Scientist: The target is a bacterial protein annotated as Pathogenicity locus: MNNLKEYGKRQKQENSSGSQDLQTVPGIGKRIAQHLNAIGIYCVDDLKGRDPEELYSMDCIQKGFTEDRCELYVFRCAVYYAEHEEHDPEKLKWWYWKDKE

The starting binder is an antibody Fv: VH: DVQLQESGPSLVKPSQTLSLTCSVTGDSVTNQFWSWIRKFPGNRLEYMGYVSDTGKTYYNPSLKSRISITRDTSKNQYYLDLNSVTTEDTATYYCANLAGQYWGQGTLVTVSA VL: DIVLTQSPATLSVTPGNSVSLSCRASQSILNMLHWYQQKSHESPRLLIKATSTLMSGIPSRFSGSGSGTDFTLSINSVETEDFGMYFCQQFRQFPLTFGGGTKLEIK

Backbone model:
């Protein structure tokens, strides 16, 4: 079960120095938020300008093993979410960000 | 269970391309990120770069356009090419997975005229 | 690049005694630091991930601590199989970097 209960209905996004909670991002539940915290990502603003592949590689290093690829897809979605004020509803689905064959 | 083995020439002339192969057994090359690391005389280690589970690459900026890391999924191998080598590229080269769990035995490559 | 400075460069110890090896980062790396052991003619071996988590199969006499910029690898009651090189490695940012190493040798 995803922790997306407030998906698409998050509180007003602030552009102040305050931070938006990671779990407001579609596909980021408590477990994935903890993984991001372990690599120094604490809020949505911390995702801006980050390379999702690099974040995924750091997560794998932190754990000492290669994480499920679906987590990379969530990171791609999360960086997109953080970098755009308005969002395409299809791009808020983490499986939209799967590798193309 | 996972084993890595480096292979390639032990001697390369300056200005040539240093080419190494890492053979992976016990796992698919498409299941992990795979790295090259080298150890210089004097025990200095340098992280060179990786190829991801989908074939994307990262290269250390210190190596800029001289480095290429590729893979062949049908042979379950990945490769290092380092162009325009000098004697300063003399080192023991290791293949390893990104997480550092599995390492090859290392291969000494000497760059000498 | 993040510079990791290991000290001392060489540490001579009599088996049975305890030692601590230092790794200092040029900027905060949170807890994002690995410790490797490399014995003569062997490949590096990951001992401790993320500052303090022992890898499977690593003896409990090894421990890691620290945060931010100052990190310590401790070996309680050194055994003869422990002699060799020890490297710290950060993964806070790319490029990944290693410390210069500490050689642990018999006194």
């Amino acid at each position: 079960m995803n922790n997306l209960k407030e998906y698409g209905k998050r509180q007003k996004q602030e552009n102040s120095s305050g931070s938006q909670d990671l779990q407001t991002v579609p596909g980021i539940g408590k477990r994935i938020a903890q993984h991001l915290n372990a690599i120094g990502i604490y809020c949505v603003d911390d995702l801006k300008g980050r390379d999702p592949e690099e974040l995924y590689s750091m997560d794998c290093i932190q754990k000492g093993f290669t994480e499920d690829r679906c987590e990379l897809y969530v990171f791609r979605c999360a960086v997109y979410y953080a970098e755009h004020e308005e969002h395409d509803p299809e791009k808020l689905k983490w499986w939209y960000w799967k590798d193309k064959e | 269970d996972v084993q890595l083995q480096e292979s390639g020439p032990s001697l390369v002339k300056p200005s040539q391309t240093l080419s190494l192969t890492c053979s992976v057994t016990g796992d698919s090359v498409t299941n992990q990120f795979w790295s090259w690391i080298r150890k210089f005389p004097g025990n200095r280690l340098e992280y060179m770069g990786y190829v991801s589970d989908t074939g994307k690459t990262y290269y250390n900026p210190s190596l800029k356009s001289r480095i290429s890391i590729t893979r062949d999924t049908s042979k379950n191998q990945y490769y290092l090419d380092l162009n325009s080598v000098t004697t300063e590229d003399t080192a023991t080269y290791y293949c390893a997975n990104l997480a550092g769990q599995y390492w090859g035995q290392g291969t000494l490559v000497t760059v000498s005229a | 690049d993040i510079v990791l400075t290991q000290s001392p460069a060489t540490l001579s110890v009599t088996p049975g005694n305890s030692v601590s090896l230092s790794c200092r980062a040029s900027q905060s790396i949170l807890n994002m630091l690995h410790w490797y052991q490399q014995k003569s003619h062997e490949s590096p071996r990951l001992l401790i991930k993320a500052t303090s988590t022992l890898m499977s199969g690593i003896p409990s006499r090894f421990s890691g601590s620290g945060s931010g910029t100052d990190f310590t690898l401790s070996i309680n009651s050194v055994e003869t199989e422990d002699f060799g090189m020890y490297f710290c490695q950060q993964f806070r940012q790319f490029p990944l970097t290693f410390g210069g190493g500490t050689k642990l040798e018999i006194k």

How does it sit?

Colleague: The structures here are computed, and the outcomes are predictions rather than measured affinities. Numbering runs sequentially along each chain, with H: for heavy, L: for light and no prefix for the target.

The Fv covers the target helix running from Glu53 to Lys63. H:Leu98, L:His34, L:Phe91 and L:Leu96 surround Ile61, while H:Phe33 rests against Glu53, Tyr56 and Ser57. CDR-H2 reaches Arg69 and Asp99, and CDR-H3 meets the loop at Gly64 and Phe65.

Scientist: How does L:Arg92Glu, in CDR-L3, compare with the starting design?

Colleague: It probably underperforms. The arginine sits near the like-charged Arg50, so reversing its charge looks attractive, but the mutant cannot be placed reliably on the target. The contacts don't explain why.

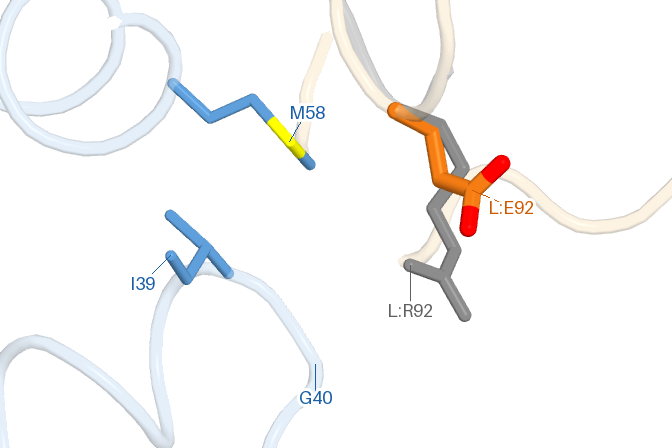
L:Arg92Glu laid onto the earlier pose near Ile39, Gly40 and Met58, with the old side chain gray, the new one orange and target residues blue. In every panel, a dashed line is a polar contact in that particular model; the discussion ignores those that don't recur across predictions.

Scientist: Suppose L:Leu30Val were present in CDR-L1. Would this be a poorer binder?

Colleague: Yes, it is predicted to be poorer. The leucine only grazes Gly40 and Tyr42, and with valine the binding pose becomes uncertain. The shorter side chain may fall short of that edge or support its own loop less well.

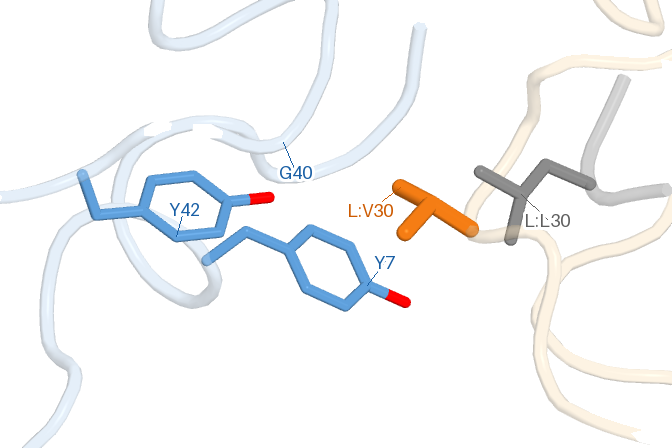
L:Leu30Val beside Tyr7, Gly40 and Tyr42.

Scientist: What's the verdict on H:Tyr50Arg together with L:Leu30Asn?

Colleague: Very unfavorable, with much weaker predicted binding. The CDR-H2 tyrosine lying against Ser57 becomes a flexible, charged residue, and the leucine turns small and polar. No dependable pose emerges, and the blame can't be divided between them.

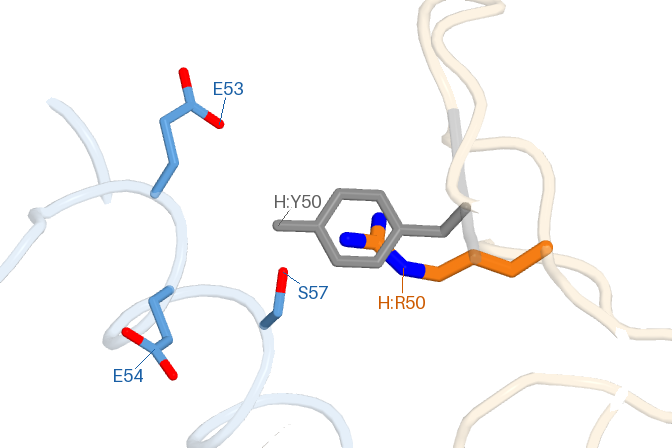
H:Tyr50Arg near Glu53, Glu54 and Ser57.

Scientist: Does L:Ala50Ile, in CDR-L2, improve complementarity with the target?

Colleague: No, predicted binding worsens sharply. The alanine just brushes Gln62, and with isoleucine the complex has no trustworthy arrangement. A bulky, branched side chain may simply lack room there.

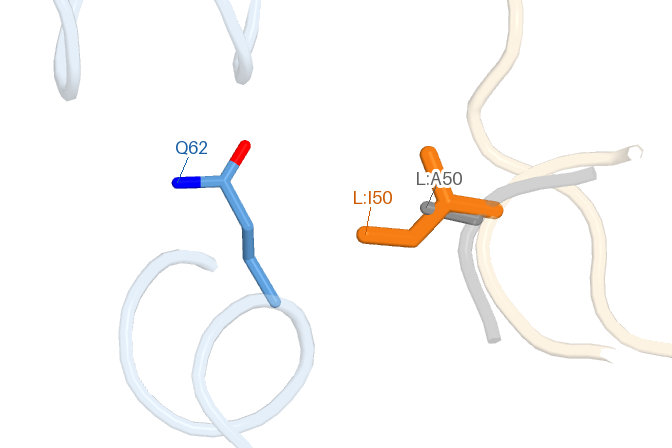
L:Ala50Ile next to Gln62.

Scientist: How does L:Leu30Ile measure up?

Colleague: It probably matches the starting design, which remains the best design so far. Isoleucine keeps the same faint contact with Gly40 and Tyr42. Since it shares leucine's size and hydrophobicity, those properties seem to matter more than the exact branching.

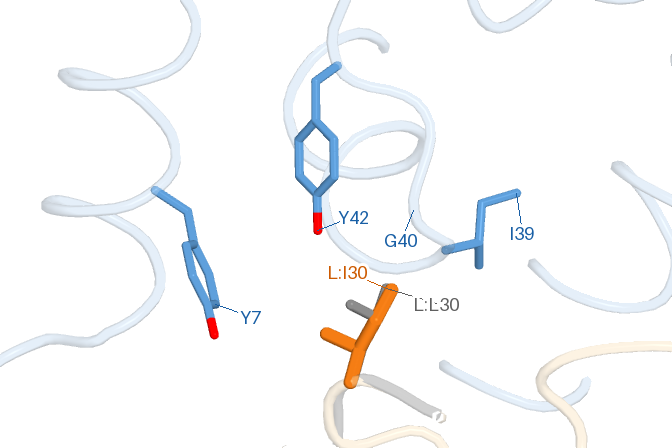
L:Leu30Ile near Ile39, Gly40 and Tyr42, with the old binder laid onto the new pose.

Scientist: Would L:Phe91Tyr, in CDR-L3, make a poorer binder?

Colleague: No, a better one is predicted, and this becomes the best design so far. The ring still lies against Ile61 and Gln62, and tyrosine adds a hydrogen bond to Gln62. The hydroxyl plausibly helps by finding a polar partner without sacrificing the packing. Elsewhere, H:Lys56 gains a salt bridge with Glu53, while H:Asp53 loosens from Arg69.

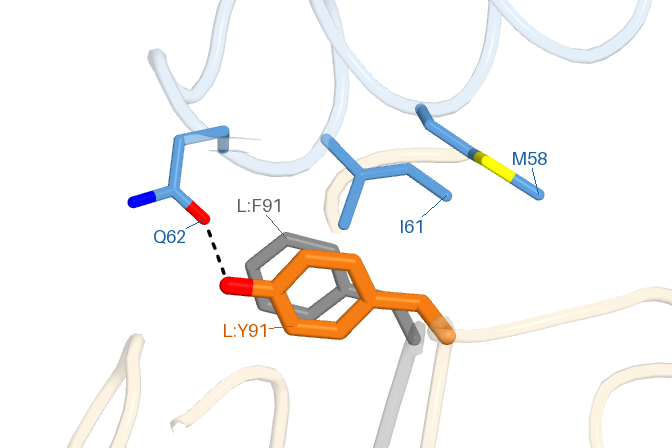
L:Phe91Tyr with Met58, Ile61 and Gln62.

Scientist: With that tyrosine kept, what's the verdict on L:Leu30Thr?

Colleague: Unfavorable: binding is expected to weaken. Leucine skims Ile39, Gly40 and Tyr42, whereas threonine keeps no lasting contact. The heavy chain's contacts shift too, with H:Gln32 gaining a hydrogen bond to Thr66 and H:Lys56 losing its salt bridge. As with valine, the side chain may be too short.

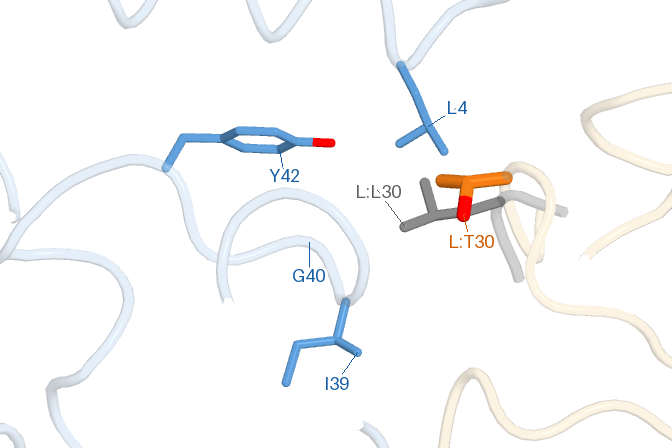
L:Leu30Thr near Ile39, Gly40 and Tyr42.

Scientist: Do H:Lys56Asn and L:Phe94Lys together improve the fit?

Colleague: No, predicted binding is far worse. The CDR-H2 lysine pairs with Glu53, though it also lies near the positive Arg76, and the CDR-L3 phenylalanine covers Glu54 and Met58. The mutant has no reliable pose. Losing the salt bridge or the aromatic cover could each be responsible.

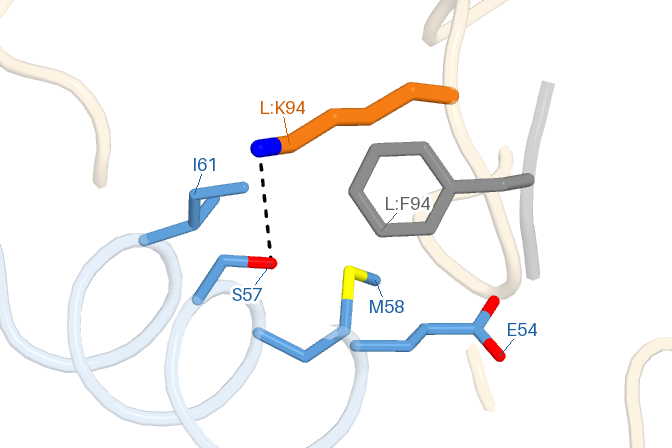
L:Phe94Lys near Glu54, Ser57, Met58 and Ile61.

Scientist: How does H:Asp53His, in CDR-H2, compare with the best design so far?

Colleague: It probably outperforms it by a wide margin, and it is carried forward. By this stage the aspartate makes only glancing contact with Tyr56, Thr66 and Arg69. Histidine settles against Arg69 and Asp99 and hydrogen bonds to Asp99. A largely neutral, polar ring may suit this pair of opposite charges better than an acid, which Asp99 would repel. H:Gln32 also engages Thr66.

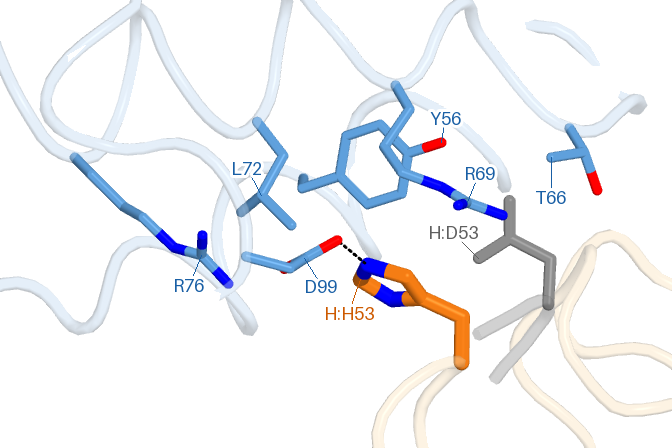
H:Asp53His among Tyr56, Thr66, Arg69 and Asp99.

Scientist: Suppose we then have H:His53Glu. Would that bind more poorly?

Colleague: Yes, much more poorly in the prediction. Glutamate forms a salt bridge with Arg69 and a hydrogen bond to Tyr56, but it gives up the contacts with Asp99, and H:Lys56 loses its salt bridge with Glu53. Both acids trail histidine, which suggests that engaging Arg69 and Asp99 together is worth more than pairing with the arginine's charge.

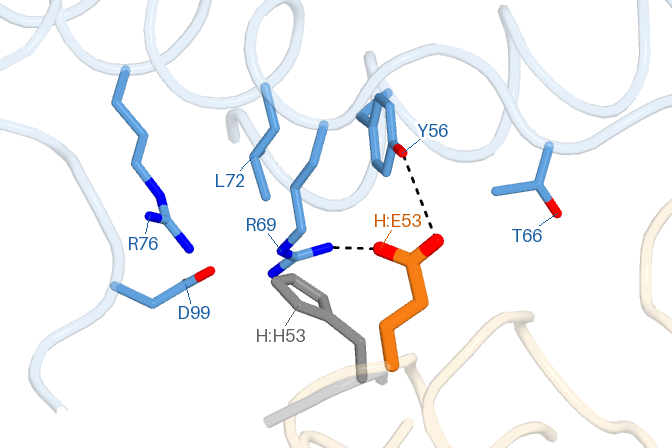
H:His53Glu among Tyr56, Arg69, Arg76 and Asp99.

Scientist: What's the verdict on H:Phe33Met, in CDR-H1?

Colleague: Indifferent, with no real change in predicted binding, so phenylalanine stays. Methionine keeps Tyr56 and Ser57 and trades Glu53 for Cys60. H:Tyr50 gains a hydrogen bond to Ser57, while CDR-H2 fits less closely against Asp99. Hydrophobic bulk seems sufficient here, aromatic or not.

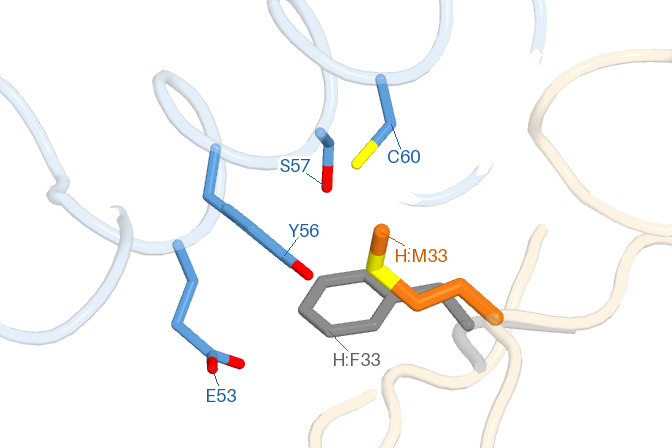
H:Phe33Met with Glu53, Tyr56, Ser57 and Cys60.

Scientist: Does H:Leu98Gln combined with L:Tyr91Met improve complementarity?

Colleague: No, modelled binding falls steeply. Both new residues still touch Ile61, but the CDR-H3 glutamine loses leucine's contact with Ser57, and methionine loses tyrosine's packing and hydrogen bond with Gln62. L:Leu96 also comes away from Ile61. The enclosure around Ile61 appears to loosen, though neither substitution can be singled out.

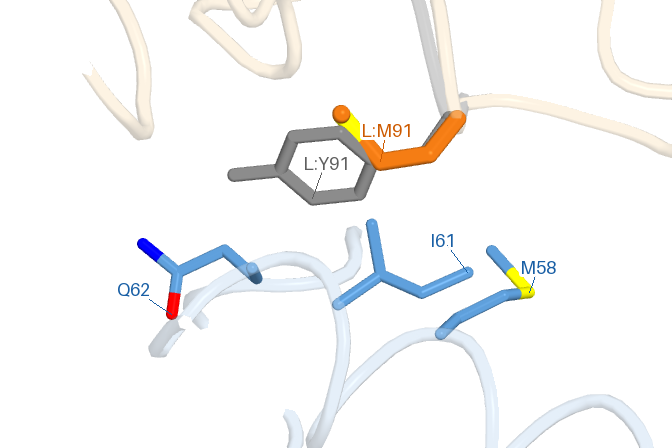
L:Tyr91Met with Met58, Ile61 and Gln62.

Scientist: How does L:Leu30Ser fare against the best design so far?

Colleague: It probably underperforms. Serine doesn't maintain leucine's light contact with Gly40 and Tyr42. L:Arg92 is no longer close to Arg50, but that doesn't rescue the mutant. Valine, threonine and serine all fall behind while isoleucine holds level, which points to a need for a large hydrophobic side chain.

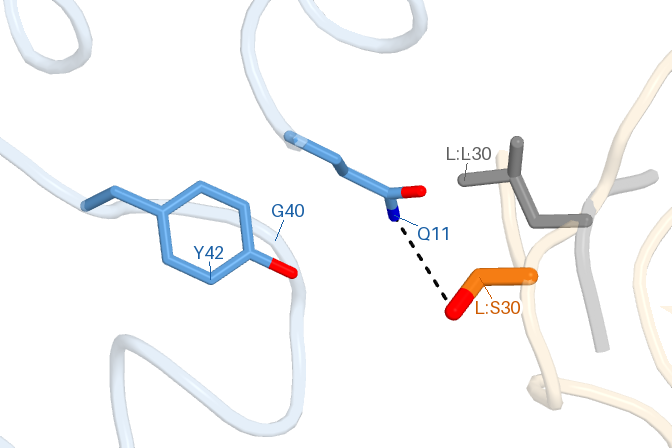
L:Leu30Ser near Gln11, Gly40 and Tyr42.

Scientist: Would L:Met55Gln with L:Leu96Phe leave a poorer binder?

Colleague: No, a better one is expected, and both substitutions are kept. In CDR-L2, glutamine grazes Gly64 just as methionine does. In CDR-L3, phenylalanine takes over leucine's contact with Ile61, perhaps filling the space more fully. Elsewhere, H:Tyr50 gains a hydrogen bond to Ser57 and H:Tyr58 gains one to Asp51, while H:Lys56 leaves Glu53 and H:Phe33 leaves Ser57. The interface may settle slightly differently, and the credit belongs to the pair.

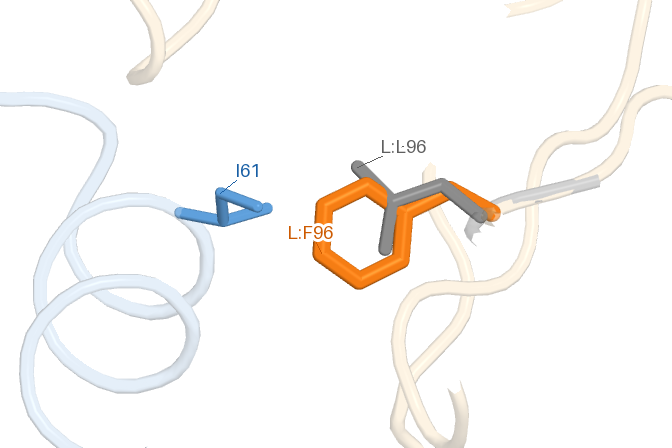
L:Leu96Phe beside Ile61.

Scientist: What's the verdict on H:Ala99Asn, in CDR-H3?

Colleague: Unfavorable: predicted binding is weaker. Alanine fits snugly against Gly64 and Phe65, whereas asparagine only brushes the area around Cys60, Ile61, Gly64 and Phe65. L:Asn31 gains a hydrogen bond to Gln62, but H:Gln32 lets go of Thr66 and H:His53 loses its close fit to Asp99. A small nonpolar residue probably lets this loop approach more closely.

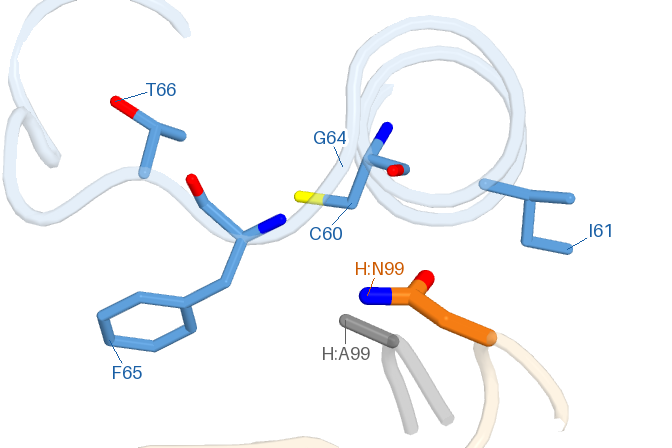
H:Ala99Asn near Cys60, Ile61, Gly64 and Phe65.

Scientist: Does H:Tyr58Phe, in CDR-H2, improve the interface?

Colleague: No, computed binding worsens. The ring still lies against Asp51 and Glu53 and now reaches Glu54, but the hydrogen bond to Asp51 goes with the hydroxyl. Gains elsewhere, including a bond from H:Gln101 to the Gly64 backbone, don't compensate. This acidic patch seems to favor a ring that can donate a hydrogen bond.

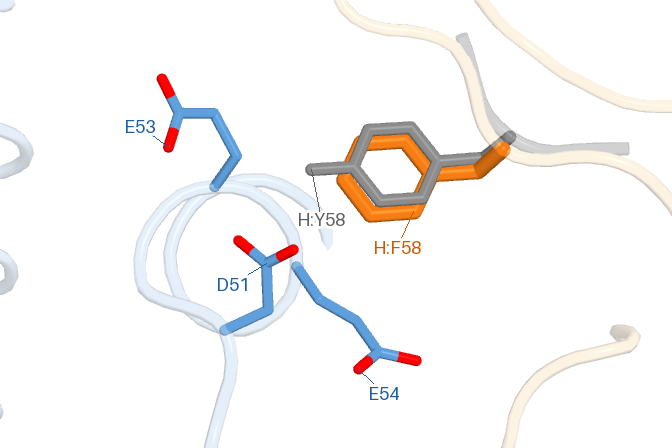
H:Tyr58Phe with Asp51, Glu53 and Glu54.

Scientist: Which design comes out best overall?

Colleague: The one carrying H:Asp53His, L:Met55Gln, L:Phe91Tyr and L:Leu96Phe. It is predicted to bind far better than the start, and its modelled interface is confident. Its sequence is: VH: DVQLQESGPSLVKPSQTLSLTCSVTGDSVTNQFWSWIRKFPGNRLEYMGYVSHTGKTYYNPSLKSRISITRDTSKNQYYLDLNSVTTEDTATYYCANLAGQYWGQGTLVTVSA VL: DIVLTQSPATLSVTPGNSVSLSCRASQSILNMLHWYQQKSHESPRLLIKATSTLQSGIPSRFSGSGSGTDFTLSINSVETEDFGMYFCQQYRQFPFTFGGGTKLEIK

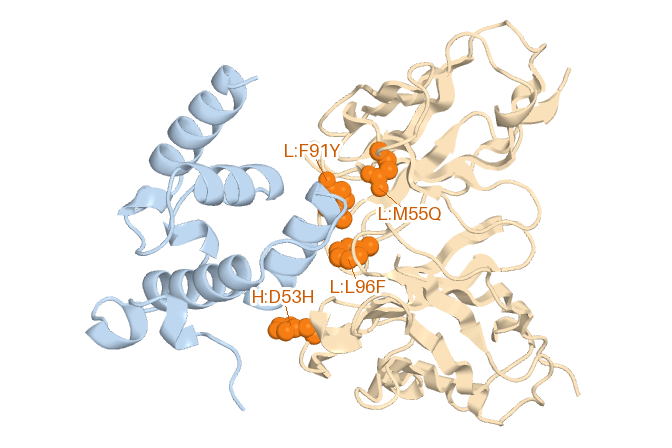
The whole final complex, with the target pale blue, the binder pale orange and side chains that differ from the start as orange spheres.

Scientist: So what does this target want from a binder?

Colleague: The predictions favor a largely hydrophobic enclosure around Ile61, built from H:Leu98, L:Tyr91 and L:Phe96, with L:His34 bonding to its backbone. The support for L:Phe96 comes only in company with L:Gln55. Around that center, they favor rings that also form hydrogen bonds: L:Tyr91 with Gln62, H:His53 with Arg69 and Asp99, H:Tyr58 with Asp51, and H:Tyr50 with Ser57.

Size matters as well. H:Ala99 and L:Ala50 do better small, position L:30 prefers leucine or isoleucine despite its faint contact, and H:33 accepts phenylalanine or methionine.

The predictions disfavor an acid at H:53, a short side chain at L:30, and removing the hydroxyl at L:91 or H:58. They also caution against matching charges by eye, since glutamate does worse at both L:92 and H:53 even with a target arginine nearby.